# Substitutions in a minibinder against a LysR substrate binding domain

The target was the substrate binding domain of a bacterial LysR regulatory protein.

Target sequence: MLNISVRQLHYFLALVQAGSFSRAAEAIGVTQSTLSAAIQALEAELGATLIDRTGRRMQMLPAGEDFLARARDIVALIEELPEHARQAEHPLTTRLRMGVIPSIAPFLLPKVLPATAKAFPELQLTVREGLTRSLLESLRSGTLDVALVAHPYDLDEFEIAEIGRDPFLLAVRRDHALANRDSVEASDIDDQPFLLLETGHCLREHVMAAIGSKPAQMSGDVHATSIMTLVQLVQFGMGVTLLPQLAIKAGVTRGTDLSVVPYEGKYNFRSLVLAWRTNAARRNEFQLFANHLRSNCLQDV

Starting binder sequence: MKVRIEIDIENIDGDQLFFLLVVRRRQKLSDEESAEVLKKLNRELEGKSPEEKREYLEKLNDAYGHITVENGRVVVEFDL

All structures and outcomes were computed, not measured, with each effect judged by comparing predicted interfaces.

1. This mutant had lysine in place of Met1 and histidine in place of Arg4, both on the binder's first strand. Met1 had rested against the target's Thr116, Ala117, Pro121 and Leu123, while Arg4 lay on target Thr126 and made backbone hydrogen bonds to Leu125 and Val127. The pair was computed to be highly unfavorable, leaving no reliable placement. Charge in methionine's largely nonpolar niche may have contributed.

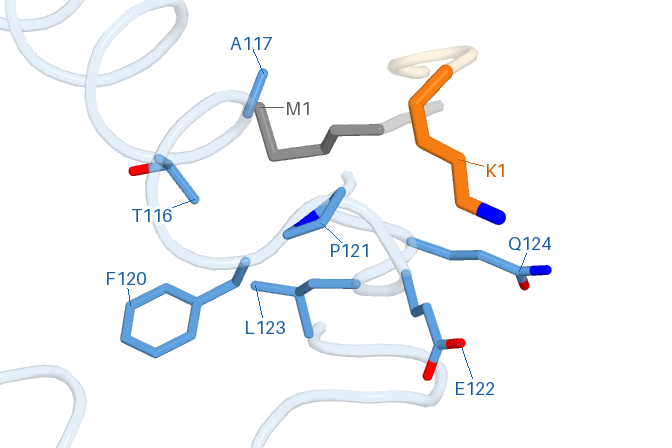
Lysine in place of Met1 near target Thr116, Ala117, Pro121 and Leu123, with the old side chain gray, the new one orange and target residues blue. Here and below, any dashes link polar atoms that lie close in one sampled model; a bond that most other predictions lack is treated as absent in the text.

2. Leucine went in place of Lys2, methionine in place of Ile5 and tryptophan in place of Glu6. Lys2 and Glu6 had paired with the target's backbone between Leu123 and Glu129; Ile5 had touched its Val127, and Glu6 its Arg128. The mutant scored far below the starting design and could not be positioned with confidence. The substitutions perhaps disturbed the strand pairing.

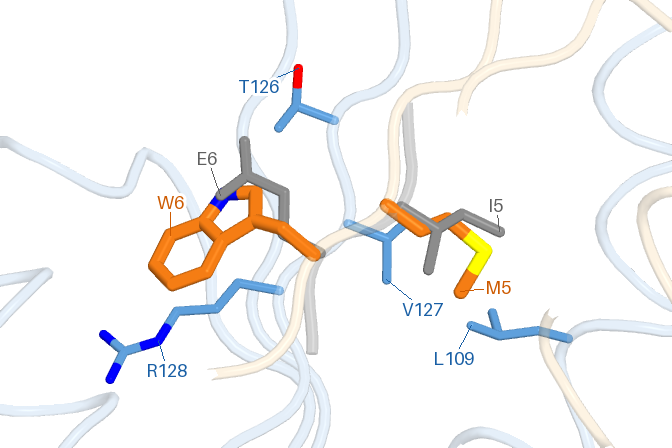
Tryptophan in place of Glu6 and methionine in place of Ile5, near target Val127 and Arg128.

3. Tyrosine in place of Glu6, beside target Arg128, came with isoleucine in place of Asp13, a loop residue touching target Ser226. Binding was predicted to weaken greatly. Tyr6 kept the backbone bonds and Ile13 reached the target's Pro106, Phe107 and Met228, but the binder shifted, and its Arg4, Ile7 and Asp15 lost interactions. The new packing apparently did not repay those losses.

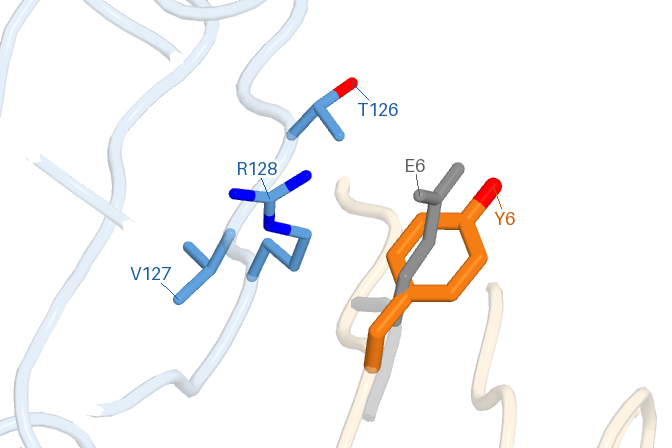
Tyrosine in place of Glu6, with target Thr126, Val127 and Arg128.

4. The substitutions were proline in place of the strand-pairing Glu6, isoleucine in place of Phe19 and asparagine in place of Asp31. From the first helix, Phe19 had covered the target's Ala105, Pro106, Leu109 and Pro110; from the second, Asp31 had formed a salt bridge with target Arg254. The mutant was far inferior by the score, with no dependable binding mode. Proline lacks the amide hydrogen used in strand pairing and asparagine lacks charge, so either could have hurt.

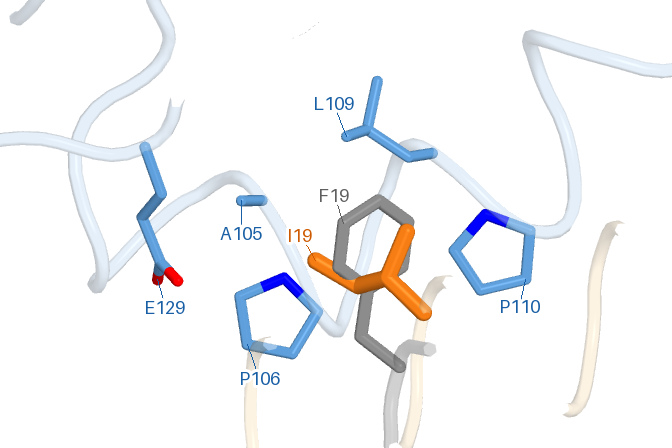
Isoleucine in place of Phe19, near target Ala105, Pro106, Leu109 and Pro110.

5. Arginine stood in place of both Met1 and Lys2, which had held the strand's tip against the target's Pro121, Leu123 and Leu125. This was expected to reduce affinity sharply, and the binder's location became uncertain. Since lysine to arginine is conservative, the charge at position 1 seemed the likelier cause.

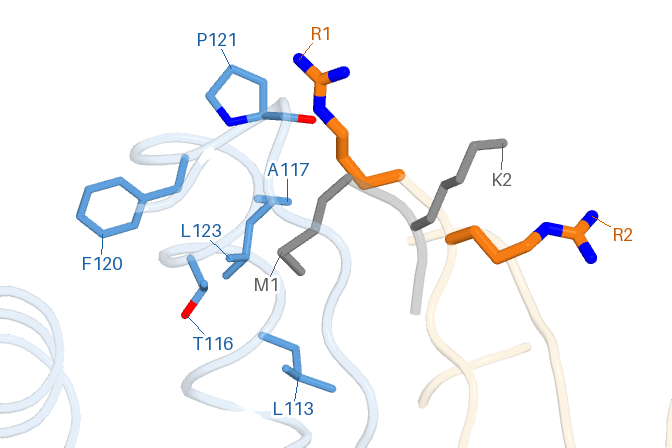
Arginine in place of Met1 and Lys2, overlaid on the earlier design's pose, near target Ala117, Pro121 and Leu123.

6. This mutant carried serine in place of Asp15 and glutamate in place of Asp31. Asp15 had hydrogen-bonded to the backbone of target Ile227 and Met228, and Asp31 had paired with target Arg254. It scored level with the starting design, which remained the running best. Ser15 still touched Met228 and Glu31 kept the salt bridge, suggesting that Asp15's hydrogen bonds were dispensable.

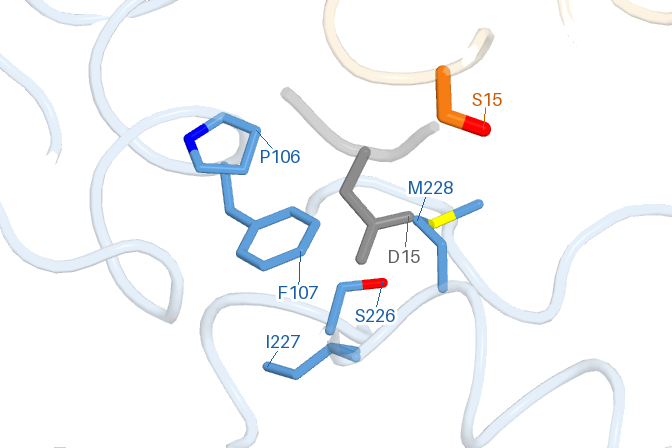
Serine in place of Asp15, near target Ser226, Ile227 and Met228.

7. Glycine in place of Arg4 and aspartate in place of Glu6 altered the pairing strand. They came with asparagine in place of Asp31, the partner of target Arg254, and tyrosine in place of Arg73, which had sat against the like-charged target Arg128. The set was computed to be very unfavorable and yielded no trustworthy complex. Glycine and aspartate are poor strand formers, which may have loosened the pairing.

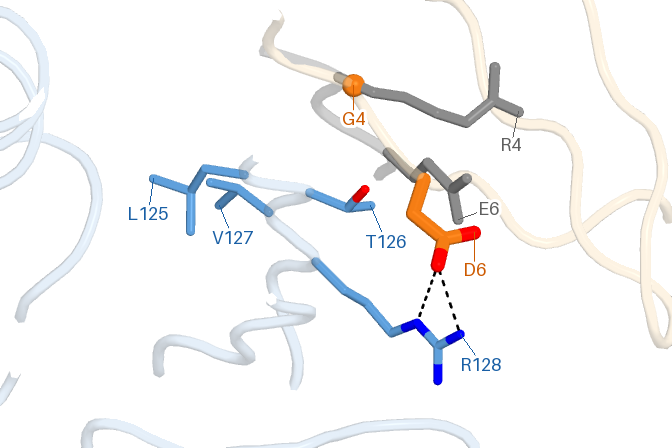
Aspartate in place of Glu6 and glycine in place of Arg4, along target Leu125 to Arg128.

8. Lysine in place of Met1 and histidine in place of Arg4 returned, now with aspartate in place of Glu32 and glutamine in place of Lys39. Glu32 had lacked a steady contact, and Lys39 had only grazed target Gln232. The mutant scored far below the running best, again without a settled position. The helix substitutions evidently could not offset those on the strand.

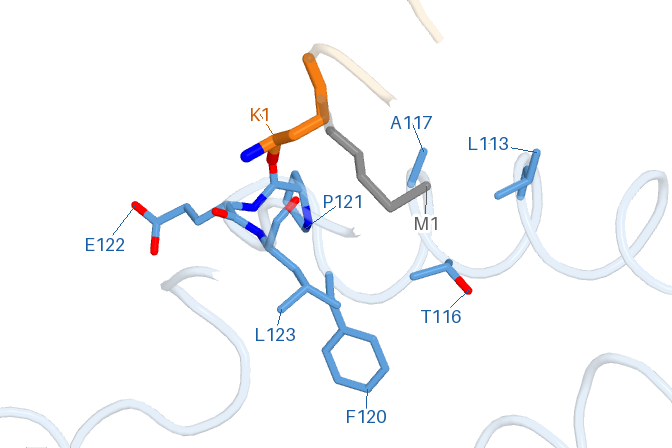
Lysine in place of Met1, near target Leu113, Ala117, Pro121 and Leu123.

9. Glutamate went in place of Ile5, which had leaned on target Val127, and histidine in place of Arg43, which had no regular target partner. Binding was predicted to weaken severely, and no convincing arrangement emerged. Losing a branched, strand-favoring hydrophobic residue at position 5 was a plausible cause.

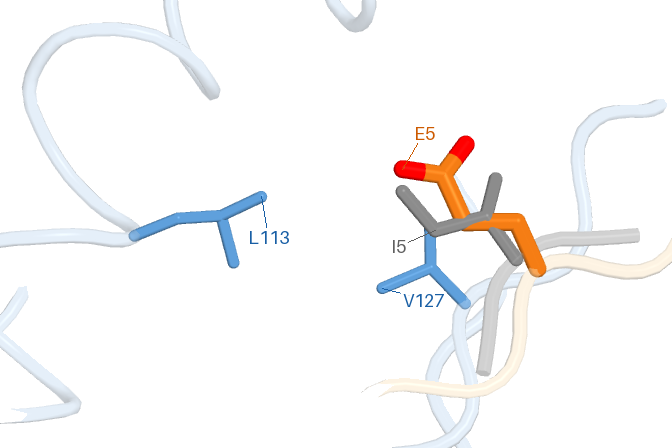
Glutamate in place of Ile5, with target Leu113 and Val127.

10. The first helix received alanine in place of Asp15, which had bonded to the target backbone at Ile227 and Met228, and methionine in place of Phe19, which had lain over the target's Pro106 and Pro110 region. The pair was computed to be favorable and became the running best. Ala15 nestled against the target's Pro106, Phe107 and Met228, while Met19 kept Pro106, Leu109 and Pro110. The binder's Val23 also reached target Pro110, and its Asp13 hydrogen-bonded to target Ser226. A small nonpolar residue and a flexible one probably fitted this hydrophobic surface better together.

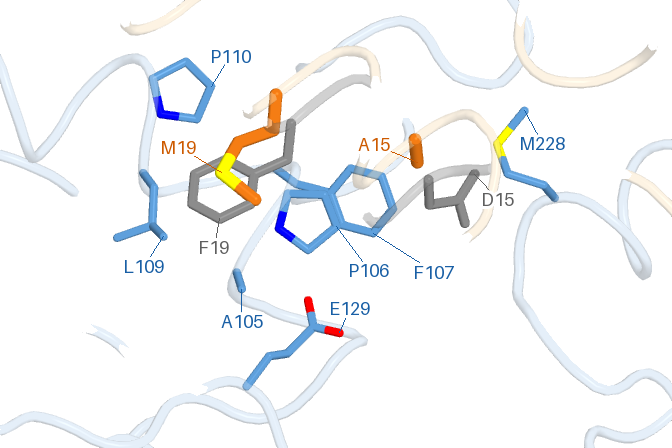
Methionine in place of Phe19 and alanine in place of Asp15, near target Pro106, Phe107, Pro110 and Met228.

11. Onto that design came leucine in place of Phe18, arginine in place of Lys39 and glutamine in place of Asn42. Phe18 had made no lasting target contact, Lys39 had by now bonded to the backbone of target Gly255, and Asn42 had touched target Met228. The mutant was superior by the score and was carried forward. Gln42 stayed on Met228 and Leu18 remained clear of the target. Arg39 bonded to the backbone of both Arg254 and Gly255, and that fuller hold on the target loop may explain the gain.

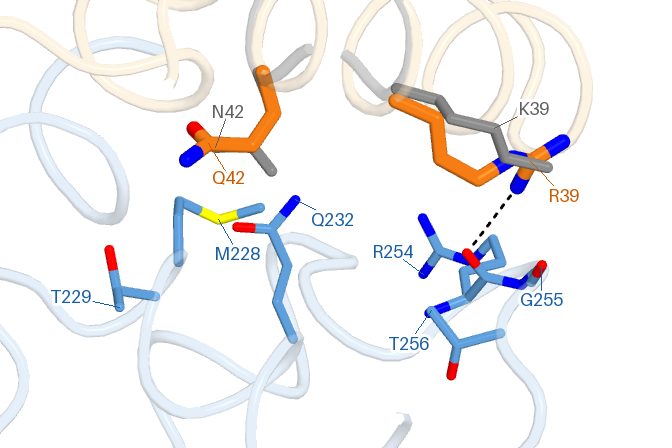
Arginine in place of Lys39 and glutamine in place of Asn42, near target Met228, Arg254 and Gly255.

12. This mutant combined phenylalanine in place of Ala15, glutamate in place of Asp31 and lysine in place of Glu46. Ala15 had sat against target Pro106, Phe107 and Met228, Asp31 had paired with target Arg254, and Glu46 had brushed target Thr229 and Gln232. Affinity was expected to fall. Phe15 extended to the target's Ala250, Gly251 and Val252, but the salt bridge disappeared, as did Arg39's bond to Arg254. The bulky ring may have crowded that loop.

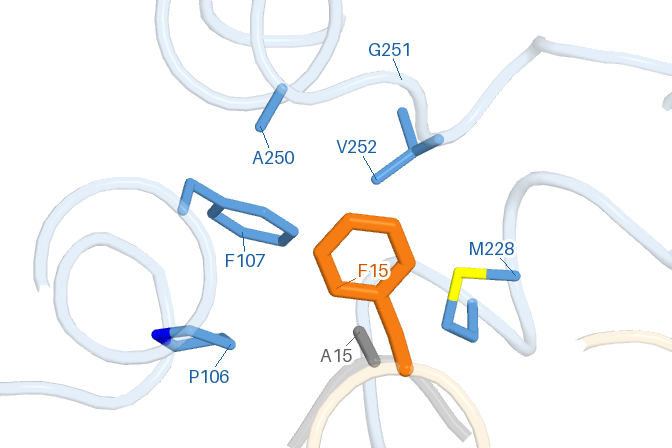
Phenylalanine in place of Ala15, among target Pro106, Phe107, Met228 and Ala250 to Val252.

13. Tyrosine in place of Asp31, opposite target Arg254, accompanied isoleucine in place of Leu80, which had touched target Leu113 and Ala117. The mutant scored below the running best. Ile80 kept those neighbors and added target Pro114, whereas Tyr31 lay against Arg254 without a salt bridge. The missing charge pair was the more obvious suspect.

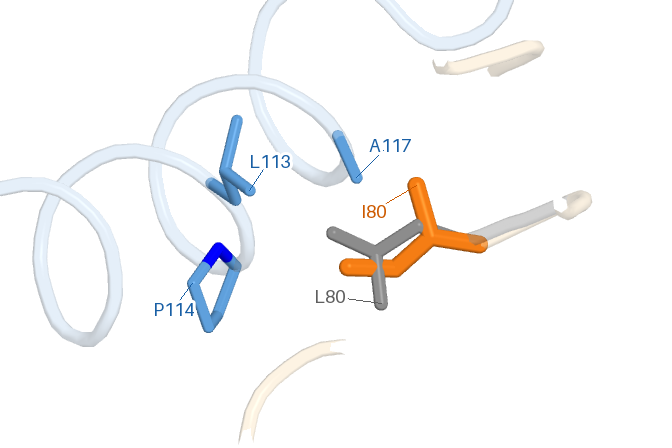
Isoleucine in place of Leu80, with target Leu113, Pro114 and Ala117.

14. Glutamate went in place of Asp31 and glycine in place of Ala35, both of which had contacted target Arg254. The result was computed to be neutral, so the running best stood. Glu31 kept the salt bridge and reached target Lys249, while Gly35 scarcely met the target. Small gains and losses may have cancelled.

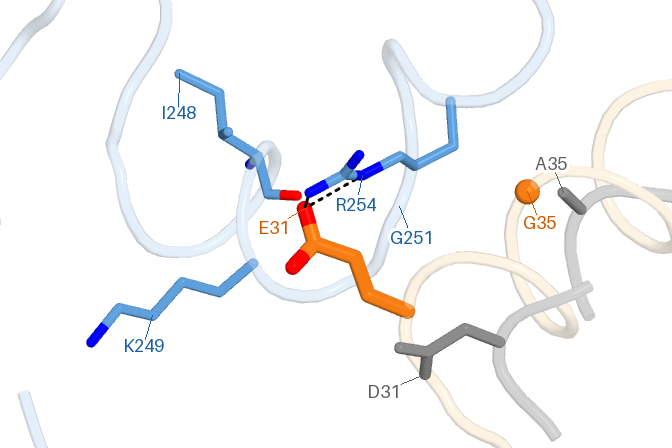
Glutamate in place of Asp31 and glycine in place of Ala35, near target Lys249, Gly251 and Arg254.

15. Here leucine stood in place of Met1, asparagine in place of Ile7, asparagine in place of Glu46 and glutamate in place of Arg73. Met1 had filled the niche between target Leu113 and Leu123, Ile7 had touched target Glu129, Glu46 had been peripheral, and Arg73 had faced target Arg128. The mutant was far inferior by the score. Glu73 gained a salt bridge to Arg128, but Leu1 lost side-chain contact with Leu113 and Pro121, and Asn7 hardly reached Glu129. Poorer packing at both ends of the strand probably outweighed the new charge pair.

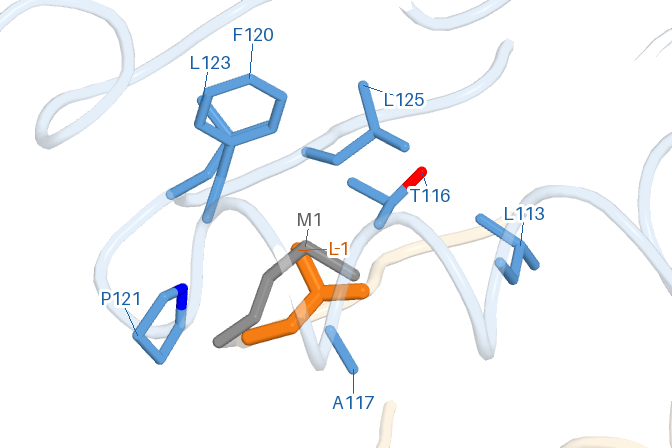
Leucine in place of Met1, near target Leu113, Ala117, Pro121 and Leu123.

16. The substitutions were histidine in place of Gln16, isoleucine in place of Val23, glutamate in place of Asp31 and glutamine in place of Ser34. Gln16 had touched target Pro106 and hydrogen-bonded to target Glu129, Val23 had met target Pro110 and Leu113, Asp31 had paired with target Arg254, and Ser34 had no steady partner. Binding was predicted to strengthen, making this the running best. His16 and Glu31 preserved the earlier interactions, and Gln34 stayed off the target. Ile23 added target Leu109, possibly helping by covering more hydrophobic surface.

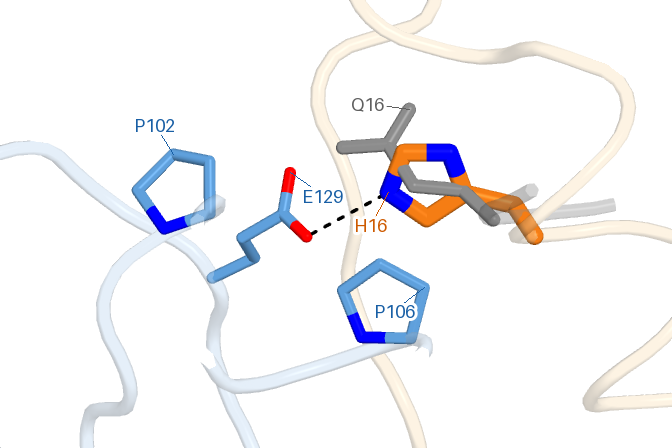
Histidine in place of Gln16, with target Pro102, Pro106 and Glu129.

The best design overall combined the substitutions of mutants 10, 11 and 16. It scored far above the start, with a confidently predicted interface.

Final binder sequence: MKVRIEIDIENIDGAHLLMLLVIRRRQKLSEEEQAEVLRKLQRELEGKSPEEKREYLEKLNDAYGHITVENGRVVVEFDL

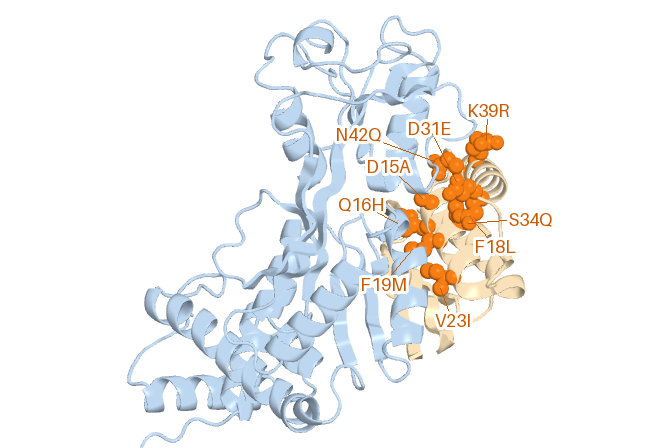
The final complex, with the target pale blue, the binder pale orange and side chains that differ from the start as orange spheres.

The predictions favored an intact first strand on the binder, paired with the target's backbone from Pro121 to Glu129, with methionine at position 1, isoleucine at 5 and 7, and glutamate at 6. Every mutant altering this strand fared far worse, though each carried several substitutions. On the binder's first helix, they favored a small nonpolar residue at 15 and aliphatic side chains at 19 and 23 against the target's hydrophobic surface from Pro106 to Leu113, with a hydrogen-bonding residue at 16 facing target Glu129. On the second helix, they favored either acidic residue at 31 for target Arg254, and arginine at 39 for the backbone of that loop. Changes to avoid, by the same predictions, were charge at 1 or 5, poor strand formers in the pairing strand, a bulky ring at 15 and loss of the acid at 31.